The binder covered a surface of a Bacillales S-adenosylmethionine-dependent methyltransferase where the end of a helix and the following loop lie beside several strands. The site offered nonpolar side chains bordered by charged ones. All structures and outcomes described here were computed, and none was confirmed by experiment.

Target sequence: MNPKLQKKINNLENIGRFPAEELLELLPIKKTDNVLDLGAGTGYISMSIAERVNTVYALDNDKDVLEYLETQAKERGITNITSVVGDFREIPLDNQLLDIAIASISLHEVKPLATALKEINRILKDRGLFLCIELEKSETSTGPRVSSKDMEVEMLDAGFTIVNKIYPSTQIANQSVYIILAQK

Starting binder sequence: GEAERERNRRAIDELQQEALRYYRRSDDGEVRDLAYEIWDFALEAGRRSPDLAAVVAELERLIRRLEALA

Predicted structure:
Amino acid sequence: MNPKLQKKINNLENIGRFPAEELLELLPIKKTDNVLDLGAGTGYISMSIAERVNTVYALDNDKDVLEYLETQAKERGITNITSVVGDFREIPLDNQLLDIAIASISLHEVKPLATALKEINRILKDRGLFLCIELEKSETSTGPRVSSKDMEVEMLDAGFTIVNKIYPSTQIANQSVYIILAQK
Amino acid sequence: GEAERERNRRAIDELQQEALRYYRRSDDGEVRDLAYEIWDFALEAGRRSPDLAAVVAELERLIRRLEALA
Repeated sequence: MNPKLQKKINNLENIGRFPAEELLELLPIKKTDNVLDLGAGTGYISMSIAERVNTVYALDNDKDVLEYLETQAKERGITNITSVVGDFREIPLDNQLLDIAIASISLHEVKPLATALKEINRILKDRGLFLCIELEKSETSTGPRVSSKDMEVEMLDAGFTIVNKIYPSTQIANQSVYIILAQK
Repeated sequence: GEAERERNRRAIDELQQEALRYYRRSDDGEVRDLAYEIWDFALEAGRRSPDLAAVVAELERLIRRLEALA
């Protein structure tokens, strides 16, 4: 592995993550579900949920990171992750393919956010679920953030209904987390 | 009125979360199937029904059935 890719992999594996075990407590994932991991990175969420679903689609714009994910999945005997190289604003997946889409700390830099949210809505089945986990906007935020209030408005505008809003005590890098569960 | 609707929405959410807890904790297929059906019913009926009190009553009956299976 070249040094530049290794450094990127190391950075992705050291950034703060919302715990997969807490994510799994938020909705009843079924073995028959097709699930999208938006911004899959090195596959933390994808590999954590793979045994519980039919197929995980791991979406990331970095092909080299996805190849690393595929290697890790193969080493663990995981056979139901499908890598998808793409931009959140034009996702190369069919209409109404997915039962669940998960975006964990991956939408805060997308511009325009509305375009990405409409793509997520398009690829979900009717009554499909979208789980969004993000860091709450604060005075000390050092980069782009989308407040929980603004994300809710954007989701409604994209055609979602809001199922639940959760503000867990879990913090990531000393920042508050919000979770929105929405339905197509 | 509106206060009653809010109370019923909270009750629906609580019953839905109870069903989800059964789903996660049980390895019995019949328990898991019923728990999922309750969770899914709460999701749809809580949003579409004009009569939330009836939804609460039905969810309570289904949770009692779930408890009996567990």

The binder's first helix faced the target's helix end and loop (Leu24 to Lys30), while its second reached from that loop to the strands. All mutations were made in the binder, and target residues are identified as such.

## Variant 1

The mutation p.Tyr23Phe removed the hydroxyl from a first-helix residue that rested on target Pro28 and hydrogen-bonded to the backbone of target Ile29. It was predicted to be beneficial and was carried forward. Phe23 gave up the hydrogen bond but lay against target Pro28, Ile29 and Lys30, suggesting that this loop suits a purely nonpolar ring.

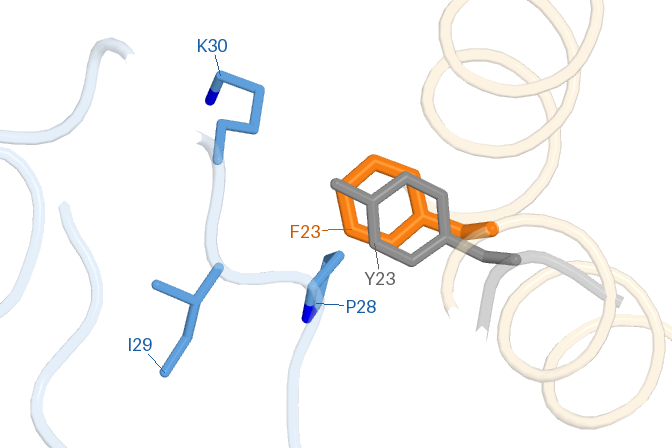
Close-up of p.Tyr23Phe with target Pro28, Ile29 and Lys30, showing the old side chain in gray, the new one in orange and target residues in blue. Each close-up shows one of several predicted models, with close polar atoms joined by dashes; the text follows the consensus of the predictions, so the two can differ.

## Variant 2

In p.Leu20Ala/p.Phe23His/p.Leu43Gln/p.Arg47Lys, Leu20 and Phe23 had covered the target loop around Pro28. On the second helix, Leu43 had touched target Val163, and Arg47 had hydrogen-bonded to the backbone of target Ile162. The variant was predicted to bind far worse and had no reliable placement. Shrinking one nonpolar side chain and making two others polar probably cost hydrophobic contact.

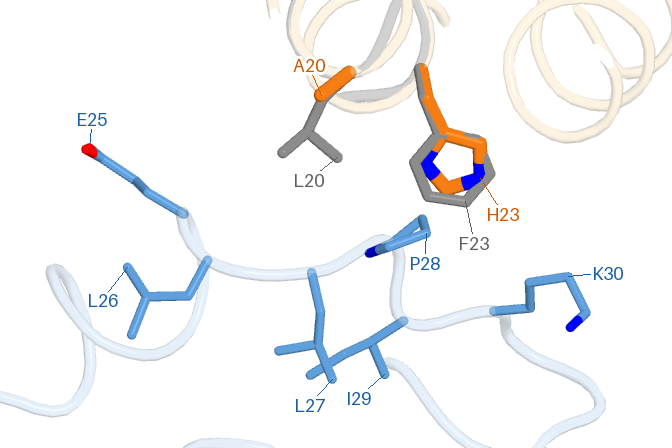
p.Phe23His and p.Leu20Ala superimposed on the earlier complex, with target Glu25 to Lys30.

## Variant 3

The combination p.Phe23Leu/p.Trp39Phe/p.Glu44Ser/p.Arg47His altered the ring on the loop and Trp39, which spanned target Pro28 and Leu129. It also replaced Glu44, salt-bridged to target Arg127, and the backbone-binding Arg47. The calculation strongly disfavored it, leaving the binding mode uncertain. Smaller side chains at 23 and 39 may have left target Pro28 poorly covered, although no mutation was isolated.

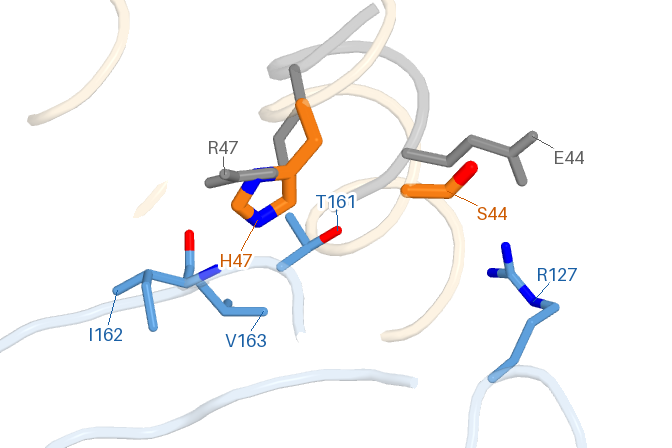
p.Arg47His and p.Glu44Ser beside target Arg127, Thr161, Ile162 and Val163.

## Variant 4

With p.Phe23Tyr/p.Tyr36Phe/p.Leu43Val, position 23 regained its hydroxyl, second-helix Tyr36 lost its own beside target Pro28 and Lys30, and the residue on target Val163 was shortened. The combination was predicted to be deleterious, and no dependable complex emerged. Reversal of the first variant's gain was a plausible cause.

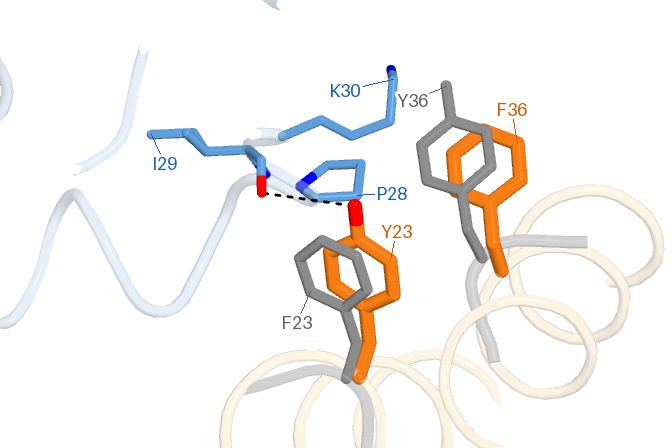
p.Phe23Tyr and p.Tyr36Phe with target Pro28, Ile29 and Lys30.

## Variant 5

The set p.Tyr36Phe/p.Leu43Val/p.Glu44Asp/p.Ala45Gln repeated two of those mutations, shortened the acid paired with target Arg127, and changed Ala45, which had no stable partner. It was predicted to be neutral and was not retained. Phe36, Val43 and Asp44 kept their predecessors' partners, Gln45 found none, and Trp39 gained target Leu181. This tolerance pointed to Tyr23 as the likely liability in variant 4.

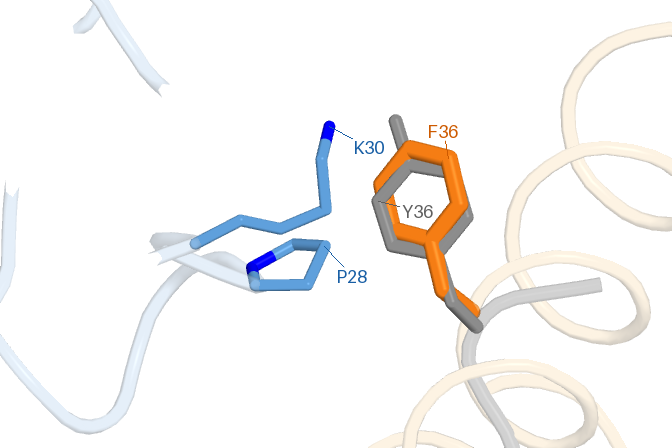
p.Tyr36Phe next to target Pro28 and Lys30.

## Variant 6

In p.Arg24Asn/p.Tyr36Phe/p.Glu44Asp, the same changes at 36 and 44 accompanied replacement of first-helix Arg24, which had leaned on target Glu25. The modelled interface improved, making this the best design so far. Asn24 only grazed target Leu24 and Glu25, while Phe36 and Asp44 preserved the earlier contacts. Asn24 was the new ingredient, but it was not tested alone, and the contacts did not explain the gain.

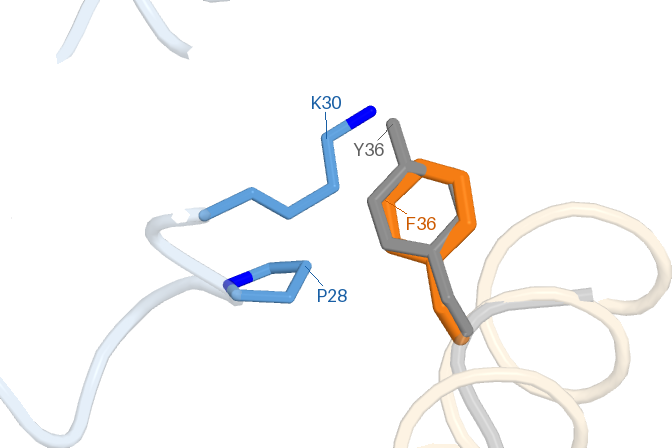
p.Tyr36Phe and the neighboring target Pro28 and Lys30.

## Variant 7

The reversion p.Phe36Tyr restored the hydroxyl on the ring lying against target Pro28 and Lys30. Its computed effect was neutral, so Phe36 stayed. Tyr36 touched the same residues, and Asn24 formed a hydrogen bond to the backbone of target Glu25. The hydroxyl at 36 appeared to matter little.

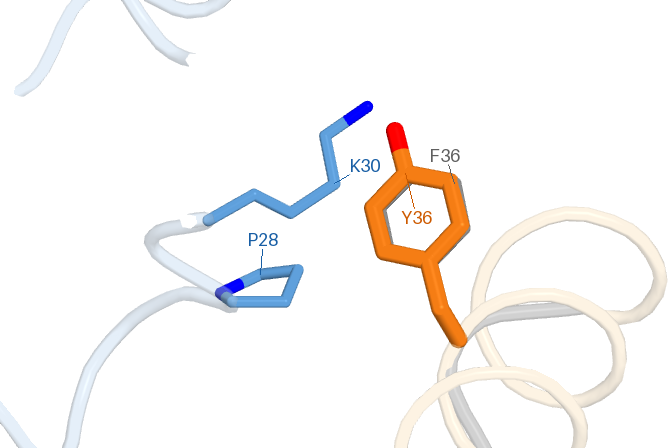
p.Phe36Tyr with target Pro28 and Lys30.

## Variant 8

Three charges left the second helix in p.Arg32Leu/p.Asp40Ile/p.Arg47Asn. Asp40 had formed a salt bridge with target Arg127, whereas Arg32 had only brushed target Ile29, and Arg47 target Thr161, Val163 and Gln183. The result was computed to be highly unfavorable, with no trustworthy binding position. Loss of Asp40 was the leading suspect, since isoleucine cannot pair with an arginine's charge.

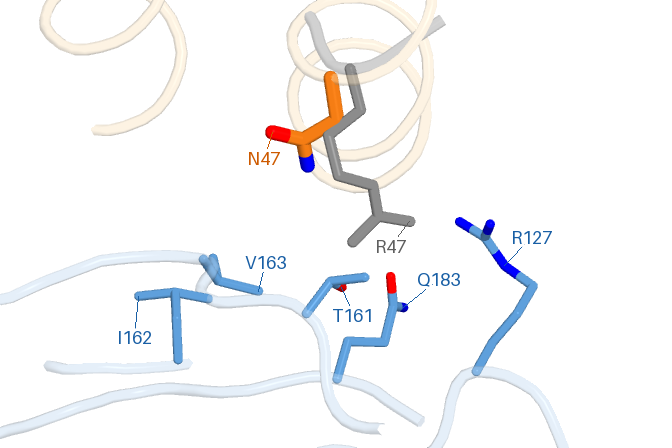
p.Arg47Asn superimposed on the earlier complex, near target Arg127, Thr161, Val163 and Gln183.

## Variant 9

The mutations p.Phe36Leu/p.Asp44Pro/p.Arg47Leu replaced the ring on target Pro28 and Lys30, the other acid on target Arg127, and the loosely engaged Arg47. Predicted binding was essentially unchanged, and they were not kept.

Leu36 held both loop contacts, Pro44 had no stable partner, and Leu47 skimmed target Thr161. Phe23 lost target Lys30, but Trp39 gained target Val163 and Leu181, and Asn24 bonded to the backbone of target Glu25. The salt bridge at 44 thus seemed dispensable, though these gains may have offset its loss.

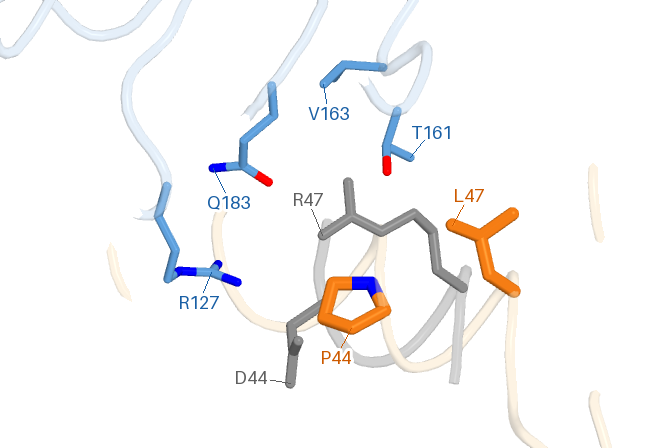
p.Arg47Leu and p.Asp44Pro with target Arg127, Thr161, Val163 and Gln183.

## Variant 10

The set p.Phe23Val/p.Phe36Leu/p.Leu43Phe/p.Asp44His changed both phenylalanines on the target loop, Leu43 on target Val163 and Gln183, and Asp44 opposite target Arg127. The modelled interface deteriorated sharply, and the binder could not be placed with confidence. Because Leu36 and loss of the acid had been tolerated, a small Val23 or a bulky Phe43 seemed the likelier cause.

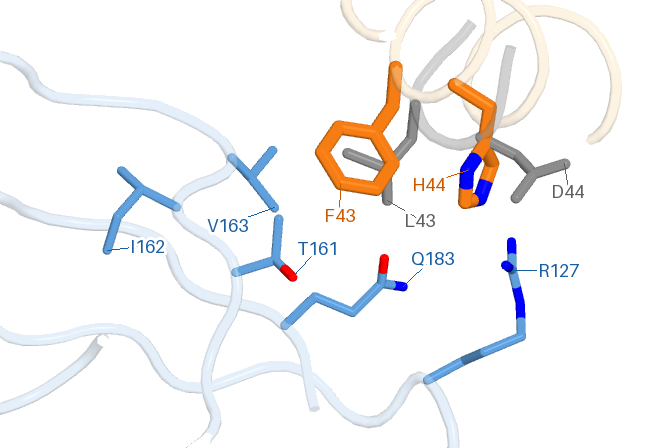
p.Leu43Phe and p.Asp44His near target Arg127, Val163 and Gln183.

## Variant 11

In p.Asp13Leu/p.Gln17Asn/p.Leu43Val/p.Arg47His, two changes fell on the first helix, where Asp13 had no lasting contact and Gln17 only grazed target Asn164. The others replaced Leu43, on target Val163 and Gln183, and Arg47, lightly touching the same strands. The variant was predicted to bind better and became the best design so far.

Leu13 lay against target Asn164, and Asn17 hydrogen-bonded to it. Val43 retained target Val163, and His47 settled on target Thr161. Gln16 and Asn24 also bonded to the backbones of target Val163 and Glu25, respectively. Wider engagement of the strand probably helped, but no single mutation could be credited.

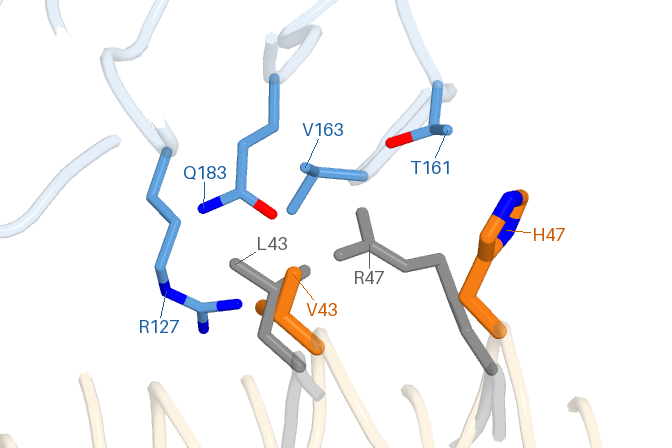
p.Arg47His and p.Leu43Val with target Arg127, Thr161, Val163 and Gln183.

## Variant 12

The single mutation p.Leu20Phe enlarged a first-helix residue nestled against target Leu26, Leu27 and Pro28. It was predicted to be strongly deleterious and yielded no credible docked arrangement. Phenylalanine is also nonpolar, so the problem was probably shape, with a rigid ring failing to fit where the branched leucine had.

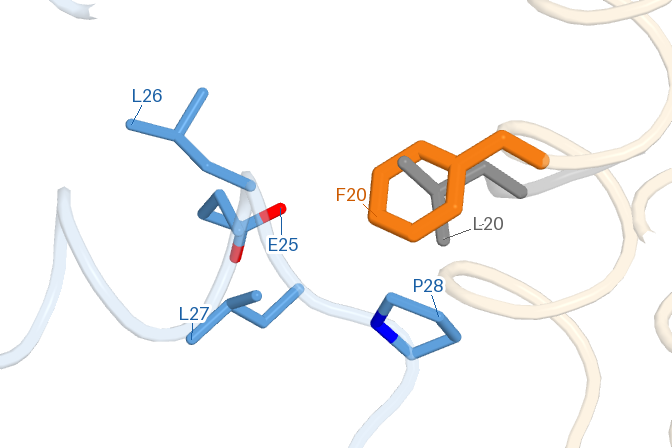
p.Leu20Phe beside target Glu25, Leu26, Leu27 and Pro28.

## Variant 13

The mutation p.Ala57Arg added a charge on the third helix, at a position without stable target contact. The calculation treated it as neutral, and it was dropped. Arg57 also found no partner, consistent with a site outside the interface, although His47 lost its contact with target Thr161.

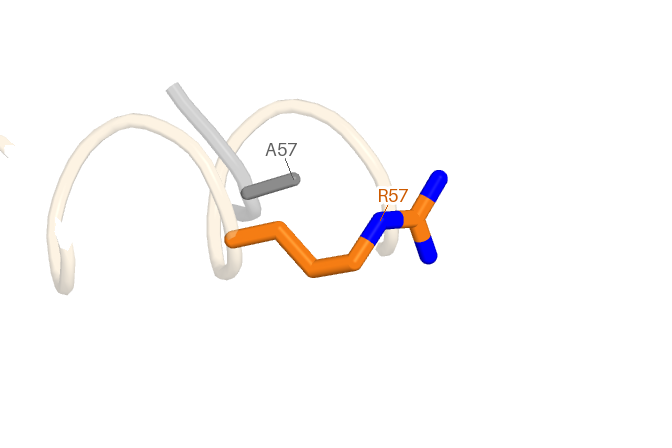
p.Ala57Arg, with no target residue close enough to be drawn.

## Variant 14

The combination p.Phe23Leu/p.Arg25Tyr/p.Arg32Tyr/p.Trp39Arg replaced both rings at 23 and 39 that bore on target Pro28. It also removed Arg25, salt-bridged to target Glu25, and Arg32, which brushed target Ile29. Predicted binding was much worse, and the binder's position was unresolved. A charge in place of tryptophan probably suited target Pro28 and Leu129 poorly, though the lost phenylalanine and salt bridge may have contributed.

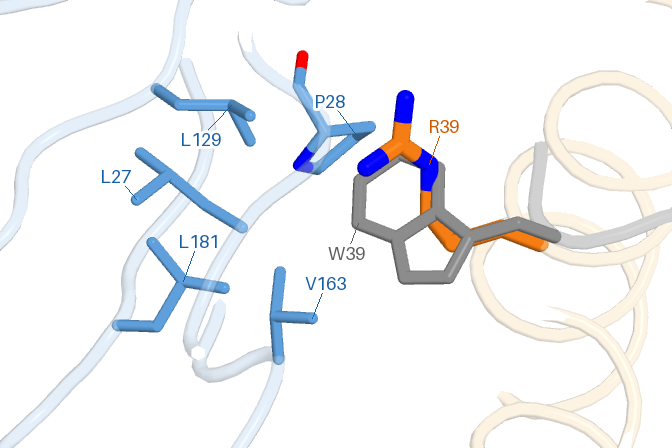
p.Trp39Arg superimposed on the earlier complex, with target Pro28, Leu129, Val163 and Leu181.

## Variant 15

In p.Leu20Met/p.Arg32Leu/p.Phe36Ile/p.Asp44Ser, the changes fell on Leu20 and Phe36, both against the target loop, on Arg32 near target Ile29, and on Asp44, paired with target Arg127. The variant was heavily disfavored by the calculation and lacked a well-defined complex. Methionine at the shape-sensitive position 20, or β-branched isoleucine at 36, may have disturbed the packing. Leu32, shared with variant 8, could not be excluded.

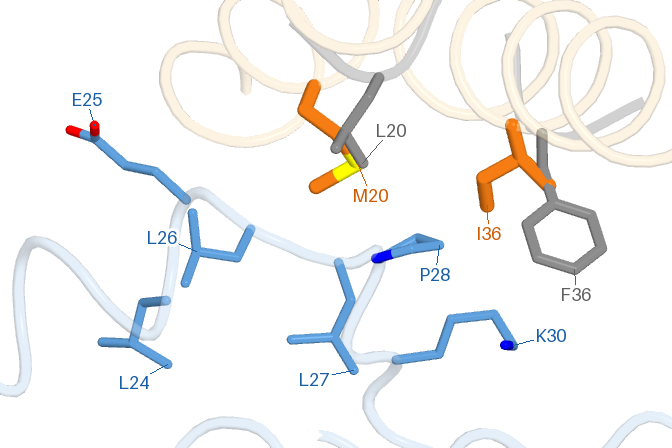
p.Leu20Met and p.Phe36Ile along target Leu24 to Pro28 and Lys30.

## Variant 16

The set p.Arg9Lys/p.Phe41Tyr/p.Ala57Arg changed one residue in each helix, none with a persistent target contact. It was predicted to be neutral and was not adopted. The replacements made no lasting contacts either, which probably explained the lack of effect.

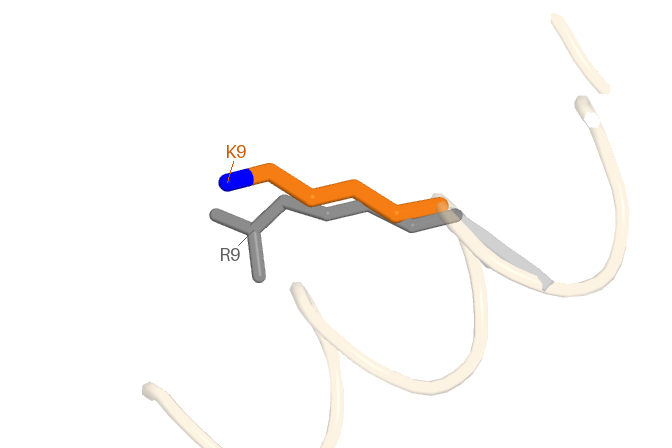
p.Arg9Lys, with no target residue near enough to be shown.

## Final design

The best design overall was variant 11, which also carried the mutations of variants 1 and 6. It had a confidently modelled interface and was predicted to bind far better than the starting design.

Final binder sequence: GEAERERNRRAILELQNEALRYFNRSDDGEVRDLAFEIWDFAVDAGHRSPDLAAVVAELERLIRRLEALA

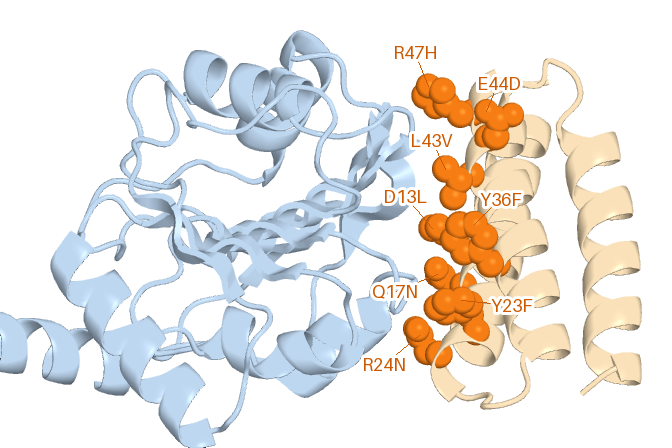
The final complex, with the target in pale blue, the binder in pale orange and side chains that differ from the start as orange spheres.

The predictions favored a nonpolar cluster around target Pro28, formed by binder Leu20, Phe23, Phe36 and Trp39, the last also reaching target Leu129. Phenylalanine was preferred to tyrosine at 23, while position 36 accepted tyrosine or leucine. Along the strands, the favored design placed Leu13 and Asn17 at target Asn164, Gln16 and Val43 at target Val163, and His47 at target Thr161. At the polar margins, Asn24 and Arg25 met target Glu25, and Asp40 and Asp44 met target Arg127, with the acid at 44 apparently the more expendable.

The calculations argued most directly against a bulky ring at 20. Smaller or polar residues at 20, 23 and 39, a large or polar residue at 43, and loss of Arg32 or Asp40 were also disfavored, though only in combinations. Changes on the third helix or elsewhere outside the interface that made no new contact brought no predicted benefit.